# Mutating an antibody against an Archaeoglobi DUF5619 protein

A binder at this site has to handle two kinds of chemistry in a small space. Hydrophobic and aromatic side chains lie beside arginines, a lysine and an aspartate, spread over helices, strands and loops. The antibody must cover the apolar surface without stranding charged groups that would otherwise sit in water.

The target is a DUF5619 domain-containing protein from Archaeoglobi, possibly just one domain of it: MEELIIEKEVEFEEAERIARKMANEKGSAIFLAYHDPKTGLKYPNVDCCGERTWELYAKTRGGNFRVKIGVIEFIFRID

The starting binder is an antibody Fv: VH: EVQLQQSGAELVRPGALVKLSCKASGFTSTEDVVHWVKQRPEQGLELIGWISPQLGLIIYDPKFQDKASITADTSSNTAYLQLSSLTSEDTAVYYCARIDGDFPLYWGQGTTLTVSS VL: DIKMTQSPSSMSASLGESVTITCKASRDISNQLSWYQQKPWKSPKTLIYYTNRLADGVPSRFSGSGSGQDYSLTISSLESDDTATYYCLQYFDPYYTFGSGTKLELK

Structure prediction before any mutation:
Amino acid sequence: MEELIIEKEVEFEEAERIARKMANEKGSAIFLAYHDPKTGLKYPNVDCCGERTWELYAKTRGGNFRVKIGVIEFIFRID
Amino acid sequence: EVQLQQSGAELVRPGALVKLSCKASGFTSTEDVVHWVKQRPEQGLELIGWISPQLGLIIYDPKFQDKASITADTSSNTAYLQLSSLTSEDTAVYYCARIDGDFPLYWGQGTTLTVSS
Amino acid sequence: DIKMTQSPSSMSASLGESVTITCKASRDISNQLSWYQQKPWKSPKTLIYYTNRLADGVPSRFSGSGSGQDYSLTISSLESDDTATYYCLQYFDPYYTFGSGTKLELK
């Protein structure tokens, strides 16, 4: 999976804006998943299958682009 | 051309167990996420759950957690839905639906299950 | 879980008219919504996916639009073959949910 790392400590809302901007510059982006280790927030939030189920879910949907803003991770599918 | 061929209609007694199958052919992607969907007579559609054998991920809707078991045999491109402790509430048409790497879903023809005393 | 509120539950329309069916999600589903057509005794048929992408073999008189929580299917130039029940589906999270359906009848 292609990865873009931006070393910037920002709140989730700003991280999301940056990540969506970067993904949309690559092509038609579909948001699939996020994980914020600082708060424990993740999407999708599934009760089964281990702590990285959000990442596995994104892969089942063809996730192919990861943006990491500081420690916050986002996964997209770029068409 | 992609095809999903489901097993034939079942007439079973309450308390029985049934295993339904869904065989895929013509798909080009190795991503073979297979979904099972229930439709009761004159009712809408409900997700039962889905499986990605390649990634080792199986998701059940909480309503079906204790009713359904989803498995797959990748060597035969076949997914299975097992339903246990059958009641009249399980009388429905059961669809399999599969992606080919990504949406859209491709649907099987459905399998009618009748639970009758 | 994400609830899908589909409207109307049924409608009648005349040949050649346009109709619009709506689905409202209980949260933002980021355009991850499909529309299905189901005729009696048949499996669902995909019409639209990712809000506005037309599935292969589907006539262009079917179109989808929306964003966030609000989505619609428009069927223009109605034909008798369009008599069916229509469903939306969100797949933004792993627990996919369908709308309750819209029965469309030609009068």
């Amino acid at each position: 999976m292609e990865e873009l790392i931006i070393e910037k400590e920002v709140e989730f809302e700003e991280a999301e804006r940056i990540a969506r901007k970067m993904a949309n510059e690559k092509g038609s982006a579909i948001f699939l998943a996020y994980h914020d280790p600082k708060t424990g927030l993740k999407y999708p939030n599934v009760d089964c299958c281990g702590e990285r189920t959000w990442e596995l879910y994104a892969k089942t949907r063809g996730g192919n682009f990861r943006v990491k803003i500081g420690v916050i991770e986002f996964i997209f599918r770029i068409d | 051309e992609v095809q999903l061929q489901q097993s034939g209609a079942e007439l079973v007694r309450p308390g029985a167990l049934v295993k339904l199958s869904c065989k895929a052919s013509g798909f080009t992607s190795t991503e073979d996420v297979v979904h099972w969907v229930k439709q009761r007579p004159e009712q809408g559609l409900e997700l039962i759950g889905w499986i990605s054998p390649q990634l080792g991920l199986i998701i059940y809707d909480p309503k079906f957690q204790d009713k359904a078991s989803i498995t797959a045999d990748t060597s035969s491109n076949t997914a299975y839905l097992q339903l246990s402790s059958l009641t009249s509430e399980d009388t429905a048409v059961y669809y399999c639906a599969r992606i080919d790497g990504d949406f859209p879903l491709y649907w099987g023809q459905g399998t009618t299950l009748t639970v009758s005393s | 879980d994400i609830k899908m509120t589909q409207s109307p539950s049924s409608m009648s329309a005349s040949l050649g008219e346009s109709v619009t069916i709506t689905c409202k999600a209980s949260r933002d589903i980021s355009n991850q919504l499909s529309w299905y057509q189901q005729k009696p005794w048949k499996s669902p048929k995909t019409l639209i996916y990712y809000t506005n992408r037309l599935a292969d073999g589907v006539p262009s008189r079917f179109s989808g639009s929306g964003s966030g929580q609000d989505y619609s299917l428009t069927i223009s130039s109605l034909e008798s073959d369009d008599t069916a029940t229509y469903y939306c589906l969100q797949y933004f999270d792993p627990y996919y949910t369908f709308g309750s359906g819209t029965k469309l009848e030609l009068k």

Residues are numbered sequentially along each chain, not by an antibody numbering scheme. Every structure and every change in binding described here is a computer prediction, not a measurement. Each variant is built on and compared with the current lead, which is initially the starting Fv.

## Heavy-chain L57K

Heavy-chain L57K brings a large predicted loss. The original leucine, in CDR-H2, rests against target C49 and L56, whereas the lysine variant cannot be docked with confidence. A charged amine is probably costly to bury on this apolar patch.

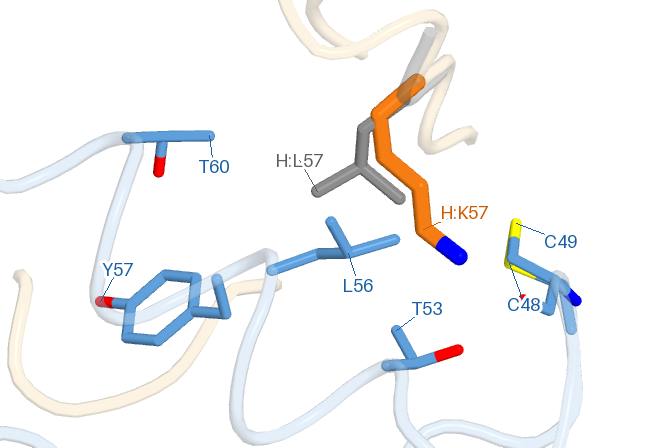
Heavy-chain L57K laid onto the earlier pose near target C49, L56, Y57 and T60, with the old side chain gray, the new one orange and target residues blue. The close-ups each come from a single predicted structure, whose polar contacts are dashed; the text counts only contacts that most of the models share.

## Light-chain Y50F

With light-chain Y50F, the modelled interaction gets weaker. This CDR-L2 tyrosine lies against target I30 and R77 and hydrogen-bonds to R61. Phenylalanine touches all three but has no hydroxyl for the bond, and the backbone of light-chain Y91 also loses its hydrogen bond to target Y57. The hydroxyl may help seat the ring in these partly polar surroundings.

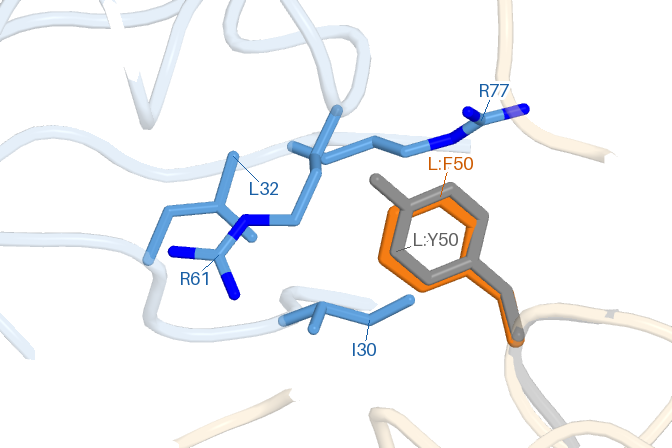
Light-chain Y50F beside target I30, R61 and R77, with the old binder laid onto the new pose.

## Light-chain Y91Q

Predicted affinity is lower for light-chain Y91Q. In CDR-L3, glutamine keeps the backbone hydrogen bonds to target Y57 and R61 but gives up the tyrosine's packing against R61. Light-chain Y50 also loses its bond to R61, and light-chain F92 leaves target F31. New contacts form elsewhere, including light-chain R53 with target S28 and I30, but apparently do not make up for a ring alongside the arginine.

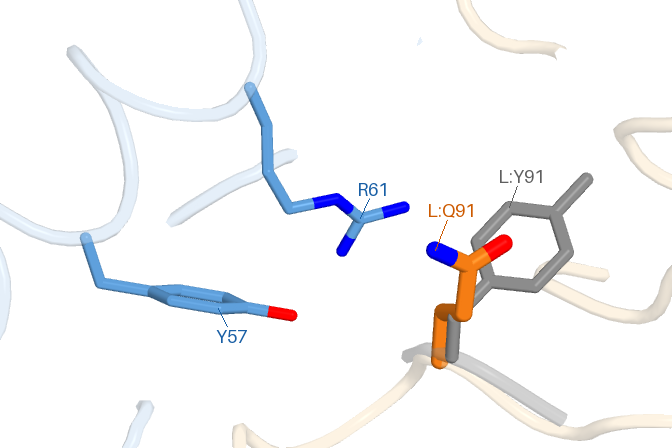
Light-chain Y91Q with target Y57 and R61.

## Heavy-chain L55F

Heavy-chain L55F is computed to be favorable and becomes the current lead. Both side chains at this CDR-H2 position lie against K59 and T60 on a target helix. The broader ring may better cover the lysine's hydrocarbon stem and the threonine's methyl group.

The wider interface shifts too. Heavy-chain D102 gains a salt bridge to target R61 and moves away from D79, while light-chain Y50 loses its bond to R61 and heavy-chain W50 leaves target T60. The benefit may therefore not be entirely local.

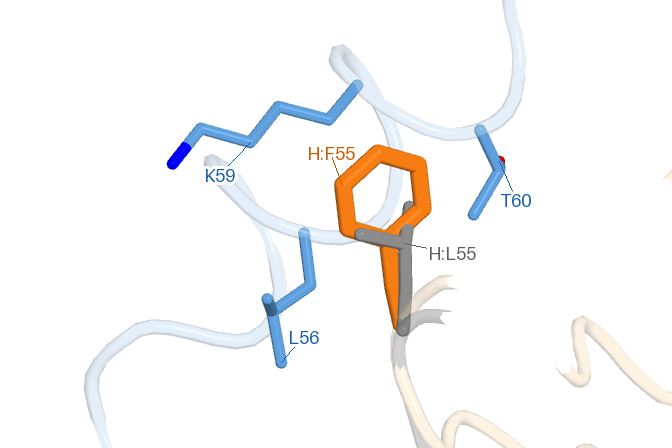
Heavy-chain L55F next to target L56, K59 and T60.

## Heavy-chain L57M

Heavy-chain L57M gives a predicted gain, so the current lead now carries both L55F and L57M. Methionine retains leucine's contacts with target C49 and L56 and extends to Y57 and T60. Like lysine it is long and flexible, but it is uncharged, which suggests that extra reach helps here when the side chain stays apolar.

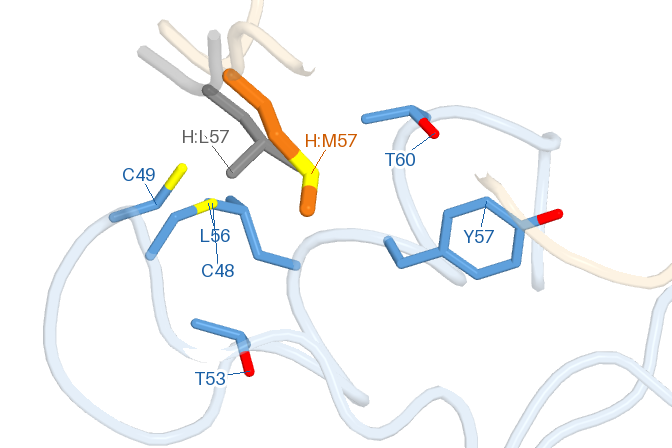
Heavy-chain L57M among target C49, L56, Y57 and T60.

## Light-chain Y50M

Light-chain Y50M is computed to be unfavorable. In the current lead, the tyrosine packs only against target I30. Methionine does the same, and heavy-chain M57 even picks up target C48, so the contacts do not explain the loss. Since the lead already lacks the tyrosine's bond to R61, that bond cannot be the whole reason tyrosine is preferred.

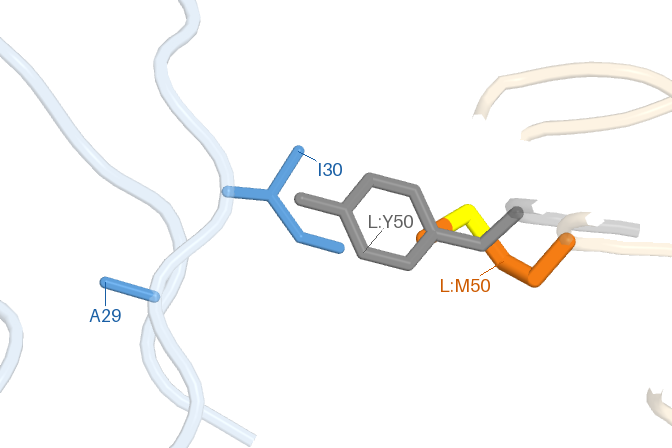
Light-chain Y50M beside target A29 and I30.

## Heavy-chain G101L

The modelled interaction weakens with heavy-chain G101L. Glycine and leucine alike only graze target R77, so the added bulk buys no real contact. CDR-H3 may need glycine's backbone freedom here, although the contacts offer no direct evidence.

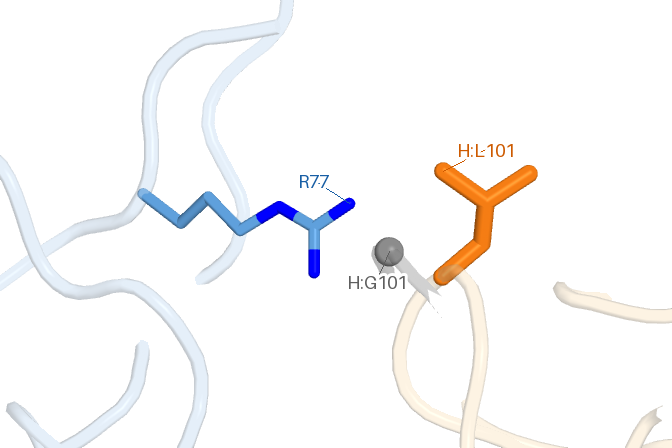
Heavy-chain G101L near target R77.

## Heavy-chain F55E

For heavy-chain F55E, predicted affinity is much lower. The phenylalanine covers target K59 and T60, and with glutamate no reliable binding arrangement emerges. A nearby lysine might seem to invite an acid, but this position probably faces its apolar stem more than its charged tip.

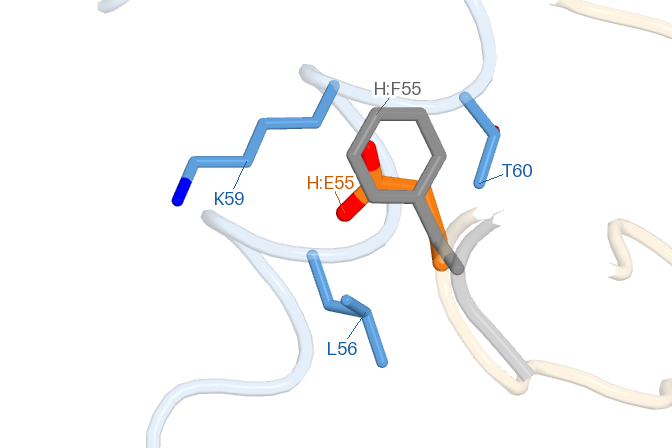
Heavy-chain F55E laid onto the earlier pose by target L56, K59 and T60.

## Heavy-chain V33I

Heavy-chain V33I leaves predicted affinity essentially unchanged, and valine stays. In CDR-H1, valine just brushes target T60, while the longer isoleucine settles against it. However, heavy-chain S52 and M57 both lose their contact with that threonine, so the mutation seems merely to change which residue covers it.

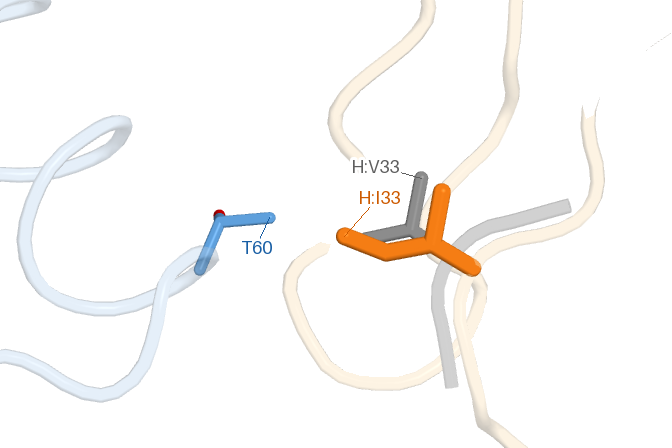
Heavy-chain V33I next to target T60.

## Light-chain Q32S

A large predicted loss follows light-chain Q32S. This CDR-L1 glutamine packs against target I30 and hydrogen-bonds to both R61 and the backbone of F31, linking a strand and a helix. The serine variant has no dependable pose. Serine is also polar, but is probably too short to span these partners.

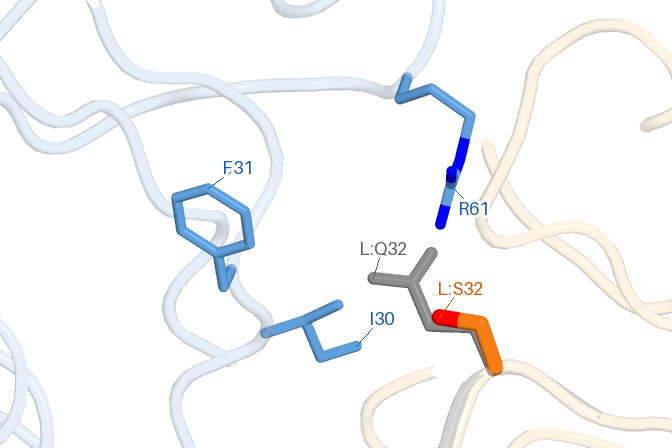
Light-chain Q32S laid onto the earlier pose near target I30, F31 and R61.

## Light-chain Y91P

Light-chain Y91P makes the modelled interaction much weaker. Proline keeps the backbone hydrogen bond to target R61 and adds one to Y57, but the packing against R61 disappears, and heavy-chain D102 comes away from target R77. As with glutamine, backbone bonds do not seem to replace the aromatic ring. Proline may also strain the loop.

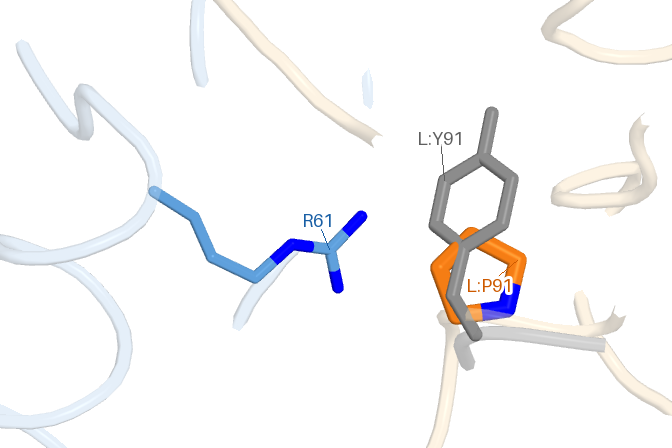
Light-chain Y91P with target R61.

## Light-chain Y50R

Predicted affinity drops with light-chain Y50R. Arginine keeps the tyrosine's contact with target I30 and adds a hydrogen bond to S28 and a salt bridge to D79, while heavy-chain M57 loses target T60. Light-chain R53 already engages S28 and D79 in the lead, so a second arginine may be redundant. None of the replacements tried here matches tyrosine, perhaps because none combines a ring with a polar tip.

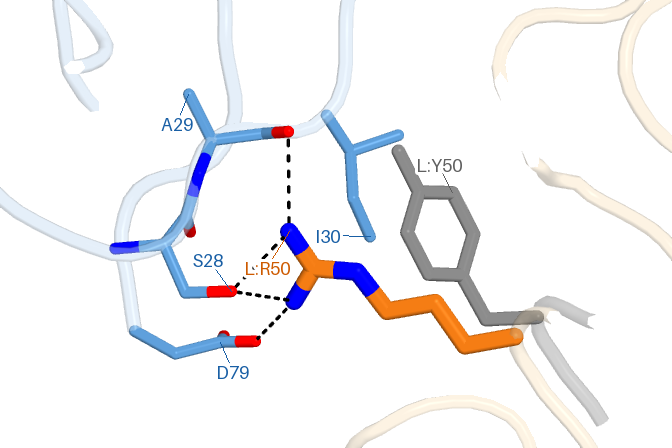
Light-chain Y50R among target S28, I30 and D79.

## Heavy-chain D102Q

Heavy-chain D102Q is computed to be strongly unfavorable. The CDR-H3 aspartate forms a salt bridge with target R61 and lies against R77, though it is also close to the like-charged D79. Neutral glutamine would remove that repulsion, yet the variant cannot be placed confidently. Attraction to the arginines likely matters more.

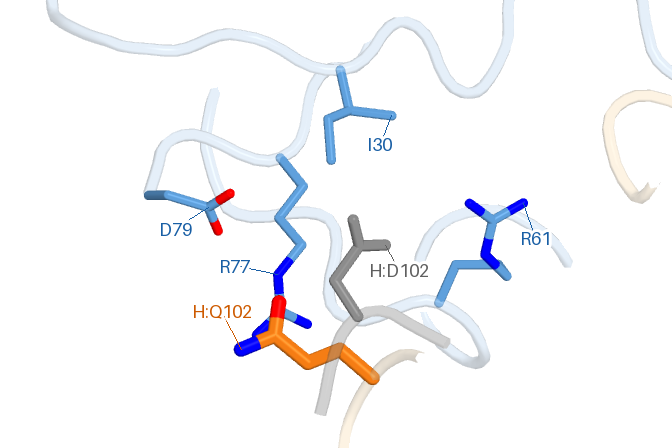
Heavy-chain D102Q laid onto the earlier pose near target R61, R77 and D79.

## Light-chain R53F

With light-chain R53F, predicted affinity falls sharply. This CDR-L2 arginine hydrogen-bonds to target S28 and forms a salt bridge with D79, both in loops. Phenylalanine can do neither, which plausibly explains why the model settles on no convincing complex.

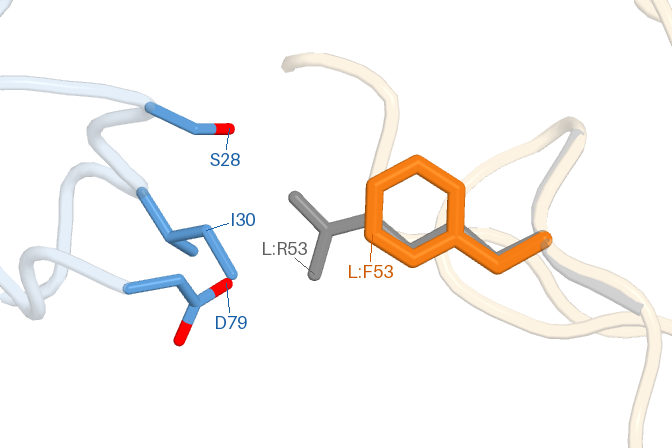
Light-chain R53F laid onto the earlier pose by target S28, I30 and D79.

## Heavy-chain S52I

Heavy-chain S52I produces a large predicted loss. The small CDR-H2 serine fits against target T60, and with isoleucine the pose becomes uncertain. Heavy-chain F55 and M57 also touch that threonine, so there may be no room for a larger, branched side chain.

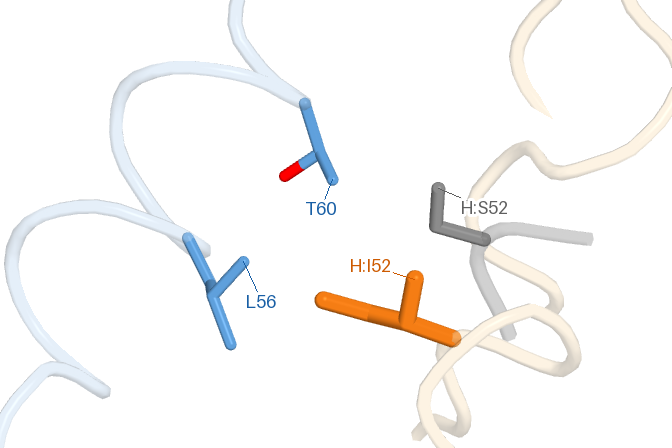
Heavy-chain S52I near target L56 and T60.

## Light-chain R53E

The modelled interaction is far weaker for light-chain R53E. Arginine's links to target S28 and D79 vanish, and glutamate makes no consistent contact with the target. Reversing the charge would be expected to turn attraction to D79 into repulsion.

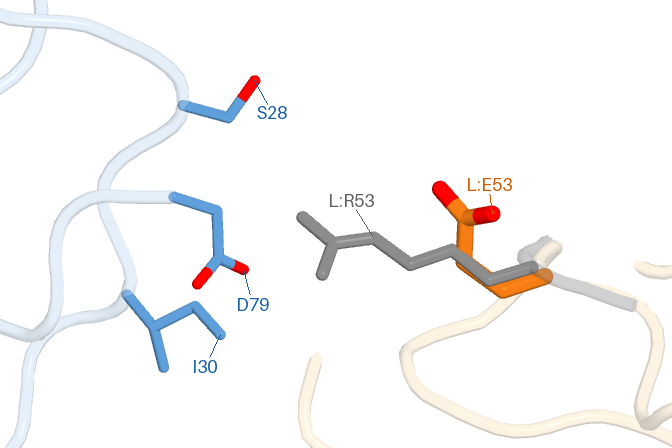
Light-chain R53E with target S28, I30 and D79.

## Heavy-chain F55D

Heavy-chain F55D is computed to be highly unfavorable. The ring that covers target K59 and T60 is gone, and no trustworthy pose remains. Both acids tried here fare poorly, which points to a need for apolar surface at this position.

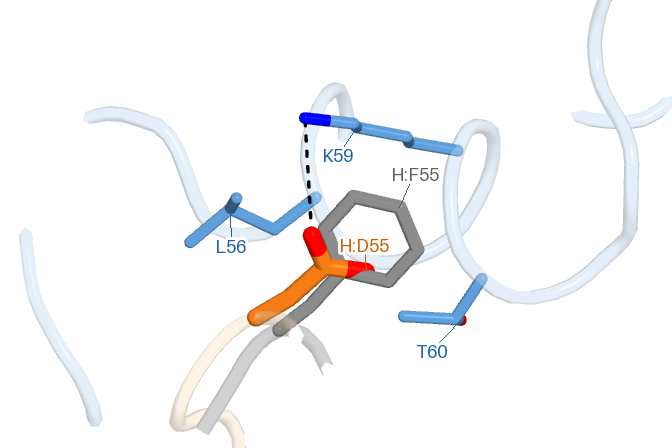
Heavy-chain F55D near target L56, K59 and T60.

## Light-chain R53P

Predicted affinity is much lower with light-chain R53P. Proline loses the bonds to target S28 and D79 and holds no lasting contact of its own, although heavy-chain I59 gains one with target C48. Aromatic, acidic and cyclic replacements all give large predicted losses, so the common cause is probably the missing positive, hydrogen-bonding group.

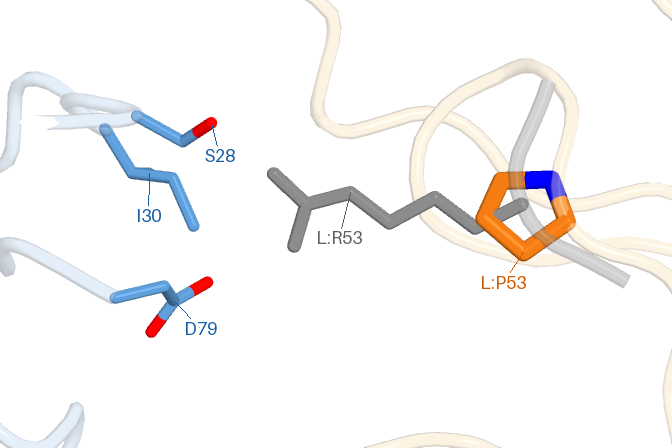
Light-chain R53P near target S28, I30 and D79.

## The resulting design

The best design carries heavy-chain L55F+L57M: VH: EVQLQQSGAELVRPGALVKLSCKASGFTSTEDVVHWVKQRPEQGLELIGWISPQFGMIIYDPKFQDKASITADTSSNTAYLQLSSLTSEDTAVYYCARIDGDFPLYWGQGTTLTVSS VL: DIKMTQSPSSMSASLGESVTITCKASRDISNQLSWYQQKPWKSPKTLIYYTNRLADGVPSRFSGSGSGQDYSLTISSLESDDTATYYCLQYFDPYYTFGSGTKLELK

Its predicted binding is much stronger than that of the starting Fv, and the modelled interface is moderately confident.

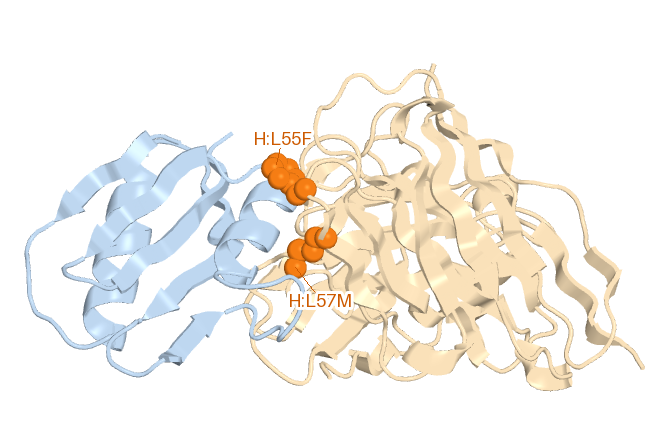
The whole final complex, with the target pale blue, the binder pale orange and the side chains that differ from the start as orange spheres.

## What this target wants from a binder

Over target C49, L56, Y57, K59 and T60, the predictions favor generous apolar cover from CDR-H2: phenylalanine at heavy-chain 55 and methionine at 57, with a small serine kept at 52. Enlarging heavy-chain V33 to isoleucine offers no predicted advantage.

Around target R61, they favor precise pairing: an acid at heavy-chain 102, a long hydrogen-bonding glutamine at light-chain 32 and an aromatic ring at light-chain 91. Tyrosine is preferred at light-chain 50, against target I30, and arginine at light-chain 53, facing S28 and D79.

Light-chain F92, D93, P94 and Y95 together contact target F31, Y43, P44, V46 and Y57. Heavy-chain W50 and I59 add packing on Y57 and V46, respectively, and heavy-chain E31 forms a salt bridge with target R77. These positions are not varied, so their preferences remain unknown.

The predictions argue against acids at heavy-chain 55, lysine at 57, bulk at 52 or 101, and removing the charge from heavy-chain D102 or light-chain R53. They favor fuller apolar packing on the target helix while the polar network beside it stays in place.